The surface this binder covers is a largely hydrophobic stretch of helix, the loop and strand that follow it, and a charged rim beside them. It belongs to the stress-response A/B barrel domain-containing protein HS1-like, from Asparagales. The binder is a helical miniprotein of 82 residues.

Target sequence: MEEVPKSVGAYRHIILAKMKDDVEPEEFEQIMKAFANLPTLIPQIKSLHWGRDESVKNKTQGFTHIVEVTFDSHEDIAIYYDHPAHIKFAWELFPVVEDYLVINYKPTTSVEIPQKNNNNNSSS

Starting binder sequence: MKKFNKEFLKEEFPSLSDEAIDEILEIFEKMVKAKNSKDRKEGLIELYKLFEKYKVPEEIRHAIAYAMIRSVFEEKKKLKRQ

Every complex described here is a computer model, and every binding outcome is a prediction drawn from those models, with nothing measured.

At the start, the binder's third and fourth helices lie against the target's Trp91, Phe94 and Pro95, while its residues 34 to 38 meet the target's Lys20 and Asp22. Each trial alters the running best, initially the starting design. Changed residues are always the binder's, and the partners they touch are the target's.

We begin with E58A. The binder's Glu58, in its fourth helix, has no lasting contact with the target. Is the variant predicted to bind more tightly than the running best? No; predicted binding is far weaker, and the model cannot place the binder with confidence. The contacts do not explain this, though Glu58 might support the binder's own fold.

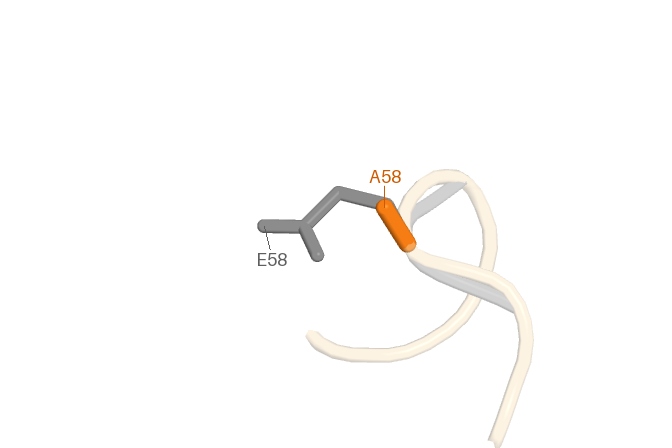
E58A laid onto the earlier pose, with the old side chain gray and the new one orange; target residues, blue in these close-ups, are too distant to be drawn. Dashes in these pictures mark polar contacts in a single prediction; the text follows the consensus of the predictions, so the two can differ.

One turn along, the binder's His62 rests on the target's Ile87. Does H62Y raise predicted binding? It doesn't; binding is about flat in the model, and the starting design stays. Tyr62 rests on Ile87 too, so one ring presumably serves as well as the other in this pose.

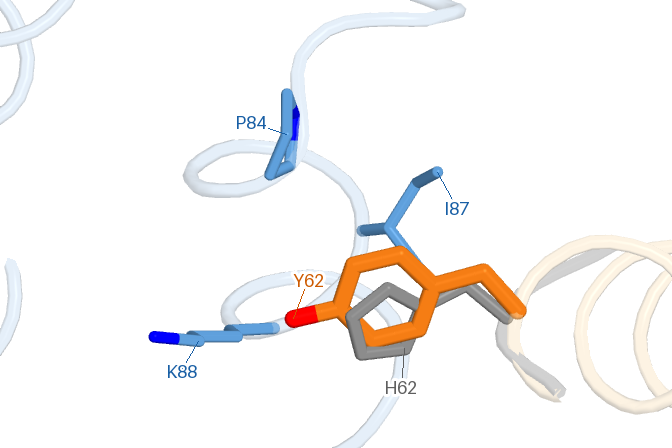
H62Y with the target's Pro84, Ile87 and Lys88.

Now take K38N, R40Y and K41E, in the third helix. Lys38 hydrogen-bonds through its backbone to the target's Asp22, and Lys41 forms a salt bridge with Glu27 and touches Pro95. Arg40 lies against Lys20, Phe94 and Pro95 and bonds to the backbone of Phe94 and Val97. Is predicted binding worse or better? Far worse, with no reliable pose. Losing three positive charges beside an acidic rim is a plausible cause, but we cannot single out one change.

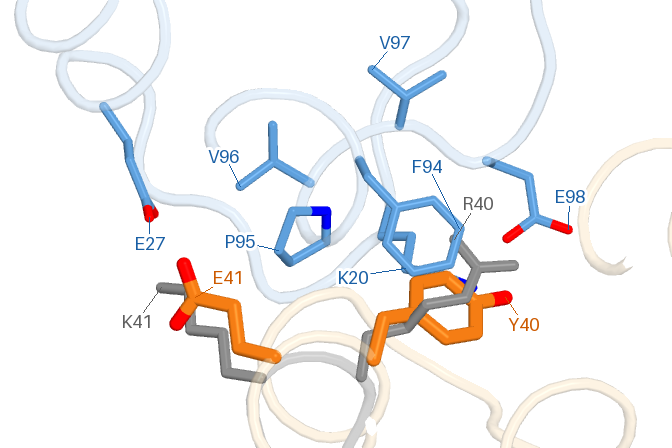
R40Y and K41E laid onto the earlier pose, with target residues including Lys20, Glu27, Phe94 and Pro95.

The binder's Ser37, early in the third helix, touches the target's Lys20 and Val96 and hydrogen-bonds to Asp22 through both backbone and side chain. Is S37L a neutral change? No, it is predicted to be highly detrimental, and the binder's position becomes uncertain. Leucine is bulkier and lacks a hydroxyl, which may suit it poorly to this spot as the binder now sits.

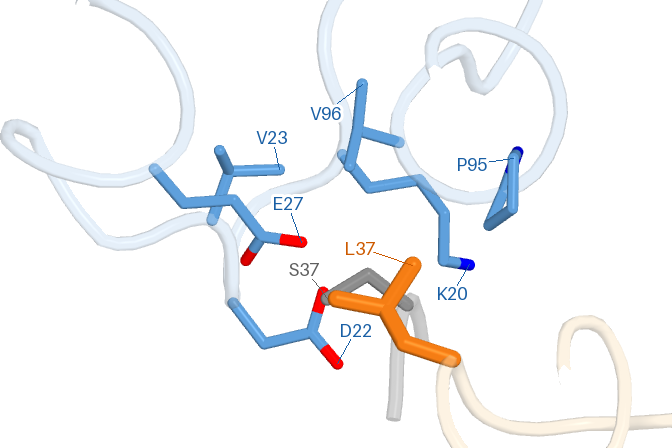
S37L with target residues including Lys20, Asp22, Glu27 and Val96.

Consider L44F, H62D and Y66H. Leu44, in the third helix, sits on the target's Trp91, Phe94 and Pro95, while His62 touches Ile87 and Tyr66 touches His86. Is the set affinity-enhancing, affinity-reducing or affinity-neutral? Strongly affinity-reducing, by prediction, and no dependable complex emerges. A rigid ring might crowd the central patch, or aspartate might sit badly against Ile87; the trial cannot tell us which.

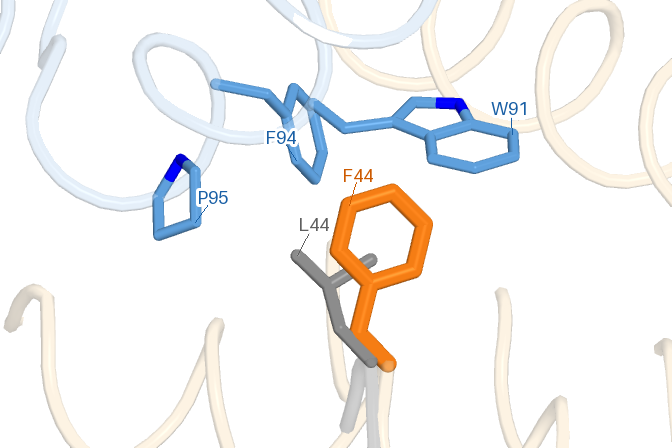
L44F with the target's Trp91, Phe94 and Pro95.

Next come A34Q, K41R and F73R. Ala34, in a loop, makes a backbone hydrogen bond to the target's Lys20, and Lys41 pairs with Glu27. Phe73, in the fourth helix, covers Phe94, Val97, Asp99 and Tyr100. Should this variant bind more tightly? No; binding is computed to be much weaker, and the pose is unresolved. Putting a charge where a ring met hydrophobic partners is one suspect among the three changes.

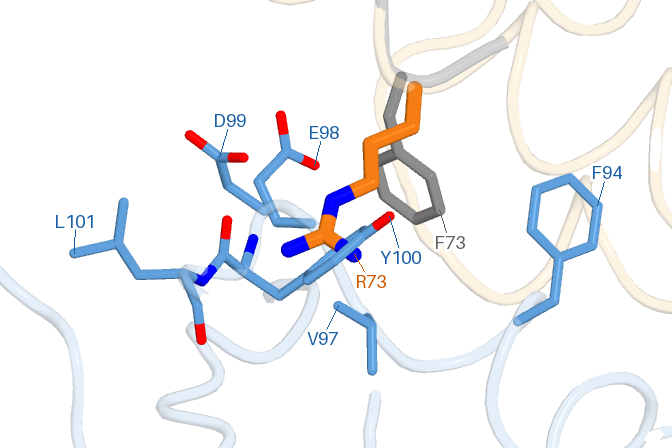
F73R laid onto the earlier pose, with the target's Phe94 and Val97 through Leu101.

The binder's loop residue Asn36 touches the target's Asp22, Lys41 pairs with Glu27, and Val72 leans on Phe94. Do N36Q, K41S and V72T raise predicted binding? They don't; they lower it sharply, leaving no trustworthy pose. Serine cannot make the salt bridge and threonine brings a hydroxyl to a nonpolar contact, so either could contribute.

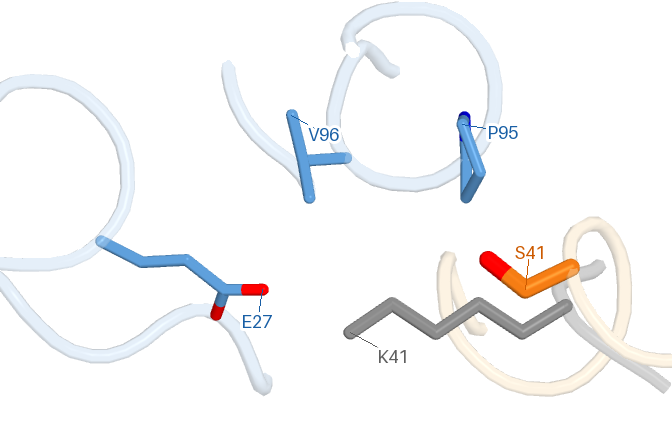
K41S laid onto the earlier pose, with the target's Glu27, Pro95 and Val96.

What about K38R, L44I and F73A? Lys38 bonds by its backbone to the target's Asp22, Leu44 sits on the central patch, and Phe73 spans Phe94 and the strand beyond. Is modelled binding worse or better? Much worse, and the docking is in doubt. Alanine removes the most surface, though isoleucine's branching close to the backbone may also matter.

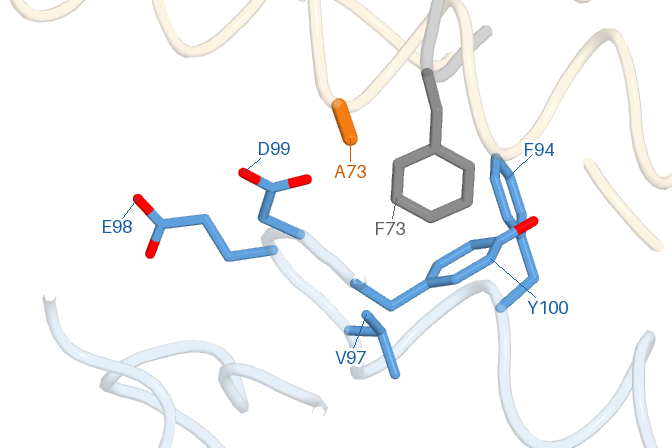
F73A with the target's Phe94 and Val97 through Tyr100.

The binder's Leu44, recall, touches the target's Trp91, Phe94 and Pro95. Is L44M alone neutral? No, it is predicted to be beneficial, and it becomes the running best. Met44 keeps the same partners, and the binder's Ile69 now also reaches the target's Ala90. The binder's Ser37 gives up Val96 and its side-chain bond to Asp22 for a bond to the backbone of Pro95. Flexible, unbranched methionine probably lets the surfaces settle together more comfortably.

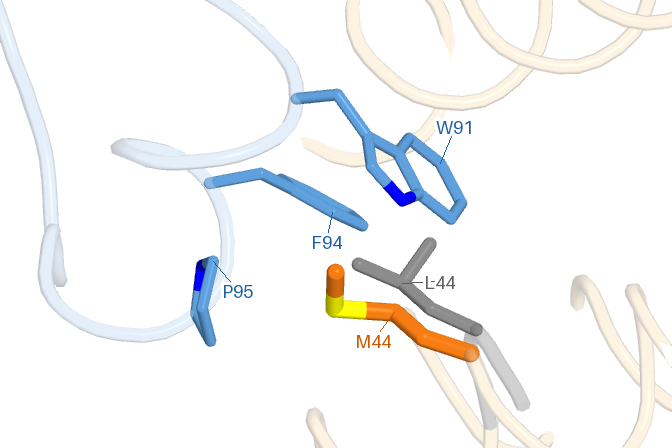
L44M with the target's Trp91, Phe94 and Pro95.

With Met44 carried forward, we try N36H, K41L and Y48Q. Asn36 touches the target's Asp22, Lys41 meets Glu27 and Pro95, and Tyr48, in the third helix, both lies against Trp91 and hydrogen-bonds to it. Do these enhance, reduce or preserve affinity? They greatly reduce predicted affinity, and the model settles on no clear arrangement. A salt bridge and an aromatic contact are put at risk together, so the cause stays open.

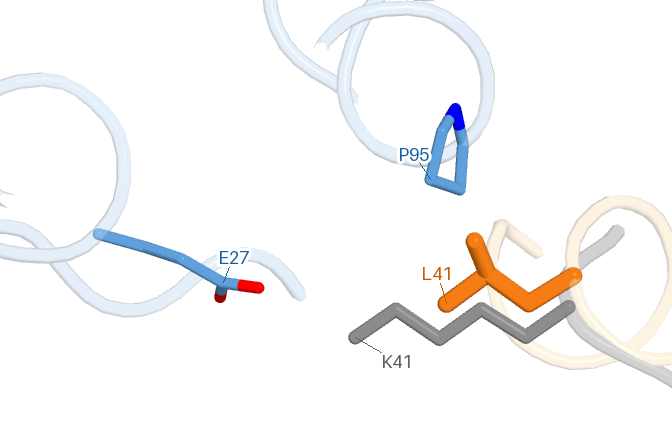
K41L laid onto the earlier pose, with the target's Glu27 and Pro95.

In the running best, the binder's Phe73 covers the target's Phe94, Val97 and Tyr100. Is the F73I variant expected to bind more tightly? No; expected binding is far weaker. Ile73 keeps Phe94 and Tyr100 but loses Val97. The binder's Lys77 gains a salt bridge with the target's Asp99, yet its Ala34 lets go of Lys20 and its Ile69 of Ala90. Being hydrophobic seems insufficient here; the breadth of the ring probably counts.

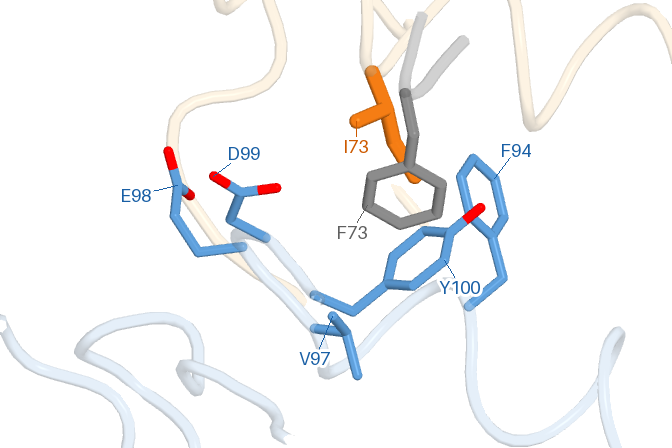
F73I with the target's Phe94 and Val97 through Tyr100.

Turn to R40N, K41Q and V72K. Arg40 bonds to the target's backbone at Phe94 and Val97, Lys41 pairs with Glu27, and Val72 touches Phe94. Do they raise predicted binding? They don't; it falls steeply, and no convincing pose remains. Asparagine may be too short for arginine's bonds, glutamine has no charge, and lysine is an awkward neighbour for Phe94, but their effects cannot be separated.

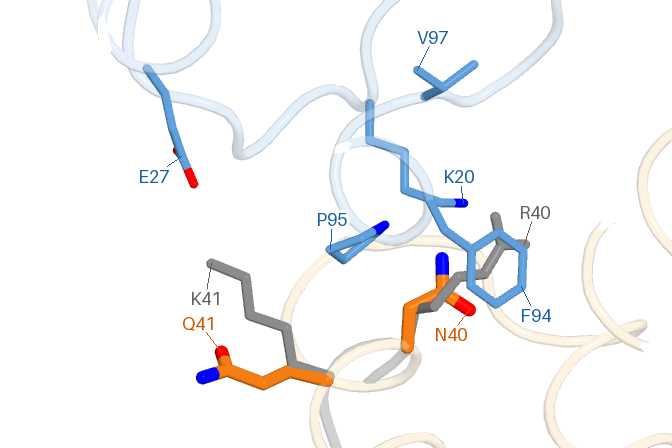
R40N and K41Q laid onto the earlier pose, with target residues including Lys20, Glu27, Phe94 and Val97.

Now combine E26K, S37L and F73R. Glu26, in the second helix, makes no regular target contact. Ser37 meets the target's Lys20, Asp22 and Pro95, and Phe73 covers Phe94, Val97 and Tyr100. Is predicted binding worse or better? Far worse. The binder shifts, with Leu37 against Glu27, Pro95 and Val96, and Lys26 still out of contact. Arg73 forms a salt bridge with Asp99 but abandons the ring's partners, and the binder's Met31 loses Phe94. The new pairing apparently cannot repay the lost packing, though no change is isolated.

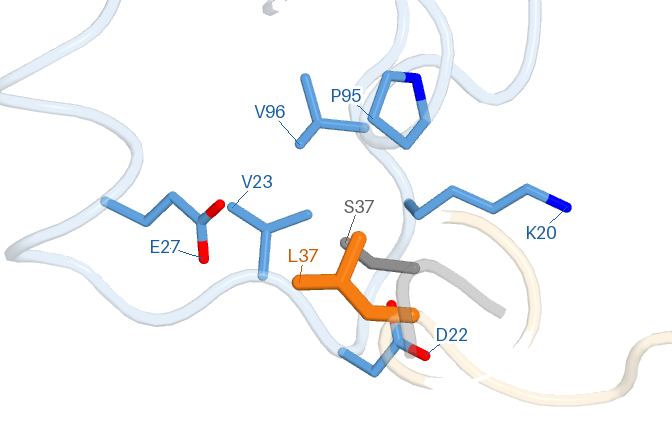
S37L with target residues including Asp22, Glu27, Pro95 and Val96.

Take F73G alone, at the same ring over the target's Phe94, Val97 and Tyr100. Is it neutral? No, it is severely detrimental in the prediction, with no credible placement. Glycine offers nothing to pack with and tends to loosen helices. Together with the isoleucine result, this suggests that the ring is an anchor.

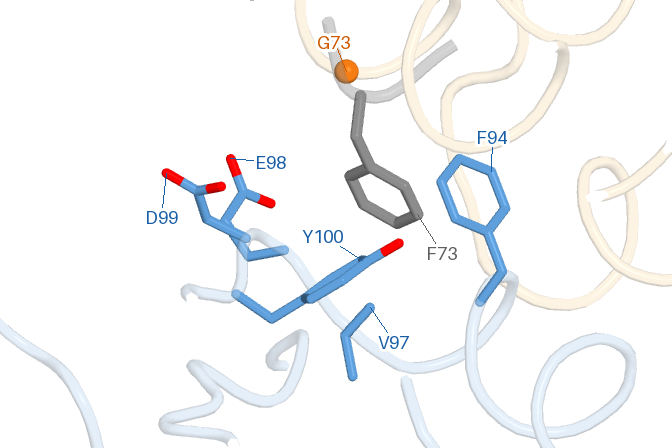
F73G with the target's Phe94 and Val97 through Tyr100.

Here are S37T, I69M and V72E. Ser37 bonds to the target's Asp22 and Pro95. In the fourth helix, Ile69 touches Ala90, Trp91 and Phe94, and Val72 touches Phe94. How would you categorise their effect on affinity? As strongly affinity-reducing, according to the model. Thr37 touches only Val96, Met69 loses Ala90, and Glu72 holds no stable contact. The binder's Met31, Ala34 and Asn36 lose contacts too, so weakening at both the rim and the centre is a likely explanation.

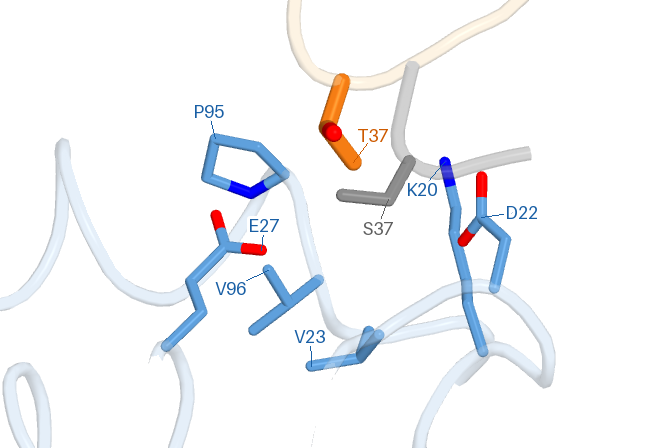
S37T with target residues including Lys20, Asp22, Pro95 and Val96.

The binder's Arg40 bonds to the target's backbone at Phe94 and Val97, but also lies near the like charge of Lys20. Is the R40S variant predicted to bind more tightly? No; predicted binding is weaker. Ser40 hydrogen-bonds to Lys20 and still touches Pro95, but both bonds to the backbone are gone. Arginine's reach appears to be worth more than relief from the repulsion.

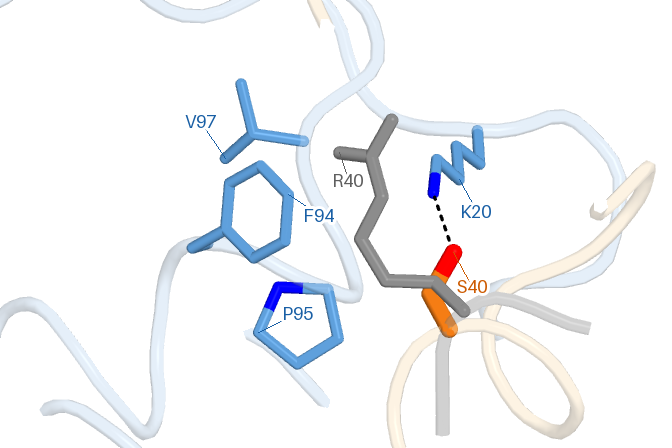
R40S with the target's Lys20, Phe94, Pro95 and Val97.

Consider M31Y, S37L and K76R. Met31, in the second helix, touches the target's Phe94, and Ser37 meets Lys20, Asp22 and Pro95. Lys76, in the fourth helix, pairs with Glu98 near the like charge of Lys20. Do they raise predicted binding? They do, and all three join Met44 in the running best.

The binder shifts, giving up contacts with the target's Lys20 and Asp22. Its Tyr31 lies on Trp91 and Pro95 and bonds to the backbone of Trp91, while Arg76 touches Pro95 and bonds to its backbone. Leu37 nestles among the target's Glu27, Gln30, Ile31 and Glu92, and the binder's Arg40 gains a salt bridge with Glu27. Leucine fared badly here twice before, so it plausibly depends on this new seating. The credit belongs to the set.

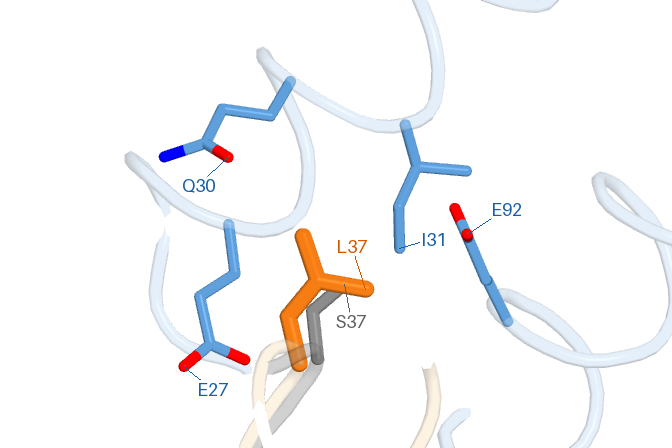
S37L, with the old binder laid onto the new pose, beside the target's Glu27, Gln30, Ile31 and Glu92.

From there we try G43M, M68R and R76Q. Gly43, in the third helix, just grazes the target's Trp91. Met68, in the fourth, rests on that same ring, and Arg76 holds Pro95. Is computed binding worse or better? Far worse, and the pose cannot be trusted. Added bulk and charge around Trp91 could be responsible, as could the shorter side chain at 76.

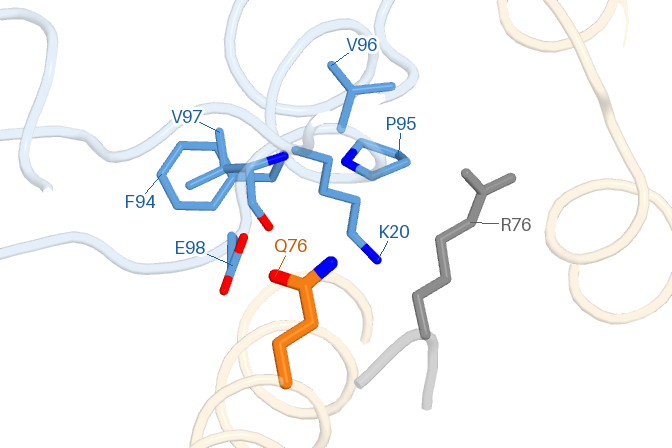
R76Q laid onto the earlier pose, with the target's Lys20 and Phe94 through Glu98.

Now take Y48H, F51L and H62Y. In the third helix, Tyr48 only brushes the target's Ile87, and Phe51 has no persistent contact. His62 touches Asp82 and Ile87 and bonds to the backbone of Asp82. Is the combination neutral? No, it is predicted to be detrimental. The binder adopts a different pose, with His48 on Trp91 and Leu51 skimming it. Tyr62 meets Tyr81, His86, Ala90 and Phe94, hydrogen-bonding to the first two. Since H62Y alone was neutral in an earlier design, the loss may come from its companions or the changed setting.

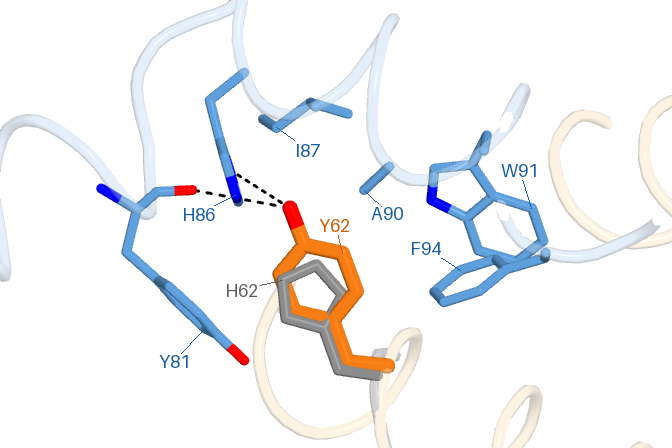
H62Y, with the old binder laid onto the new pose, among target residues including Tyr81, His86, Ala90 and Phe94.

The best design overall carries M31Y, S37L, L44M and K76R. It is predicted to bind far better than the start, and its interface is modelled with confidence.

Final binder sequence: MKKFNKEFLKEEFPSLSDEAIDEILEIFEKYVKAKNLKDRKEGMIELYKLFEKYKVPEEIRHAIAYAMIRSVFEERKKLKRQ

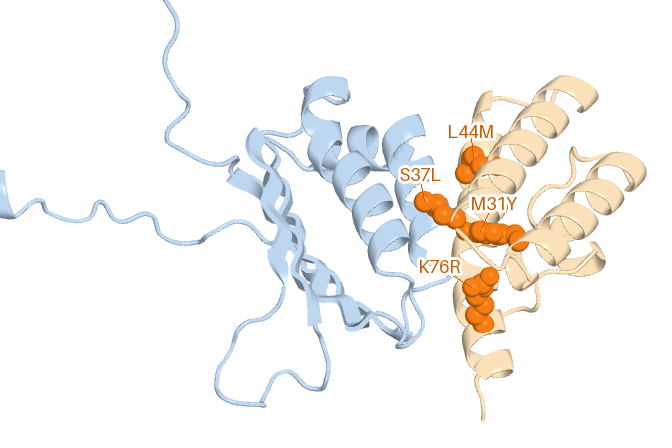
The final complex, with the target pale blue, the binder pale orange and the side chains that differ from the start as orange spheres.

So what does this target want? The predictions favor hydrophobic cover centred on its Trp91, supplied by the binder's Tyr31, Met44, Leu47, Met68 and Ile69, with Ile69 also reaching Phe94 and Val72 resting on Pro95. Flexible methionine is preferred to leucine at 44. Position 73 favors a broad aromatic ring, which in the final pose lies along the target's Val97 through Tyr100. At the other end of that helix, the binder's His62 and Tyr66 meet the target's Tyr81, Asp82, His86 and Ile87.

Around this core, the models favor long, positive side chains. The binder's Arg40 pairs with the target's Glu27, Lys41 with Glu92, and Arg76 bonds to the backbone of Pro95, although only position 40 was tested alone. Leucine at 37 is favored only in the shifted pose, alongside Tyr31 and Arg76.

The predictions argue against shrinking Phe73 or Arg40 and, less directly, against replacing Lys41 or bringing charges onto the hydrophobic centre. They also favor keeping the binder's Glu58, a reminder that a residue without a target contact is not always free to change.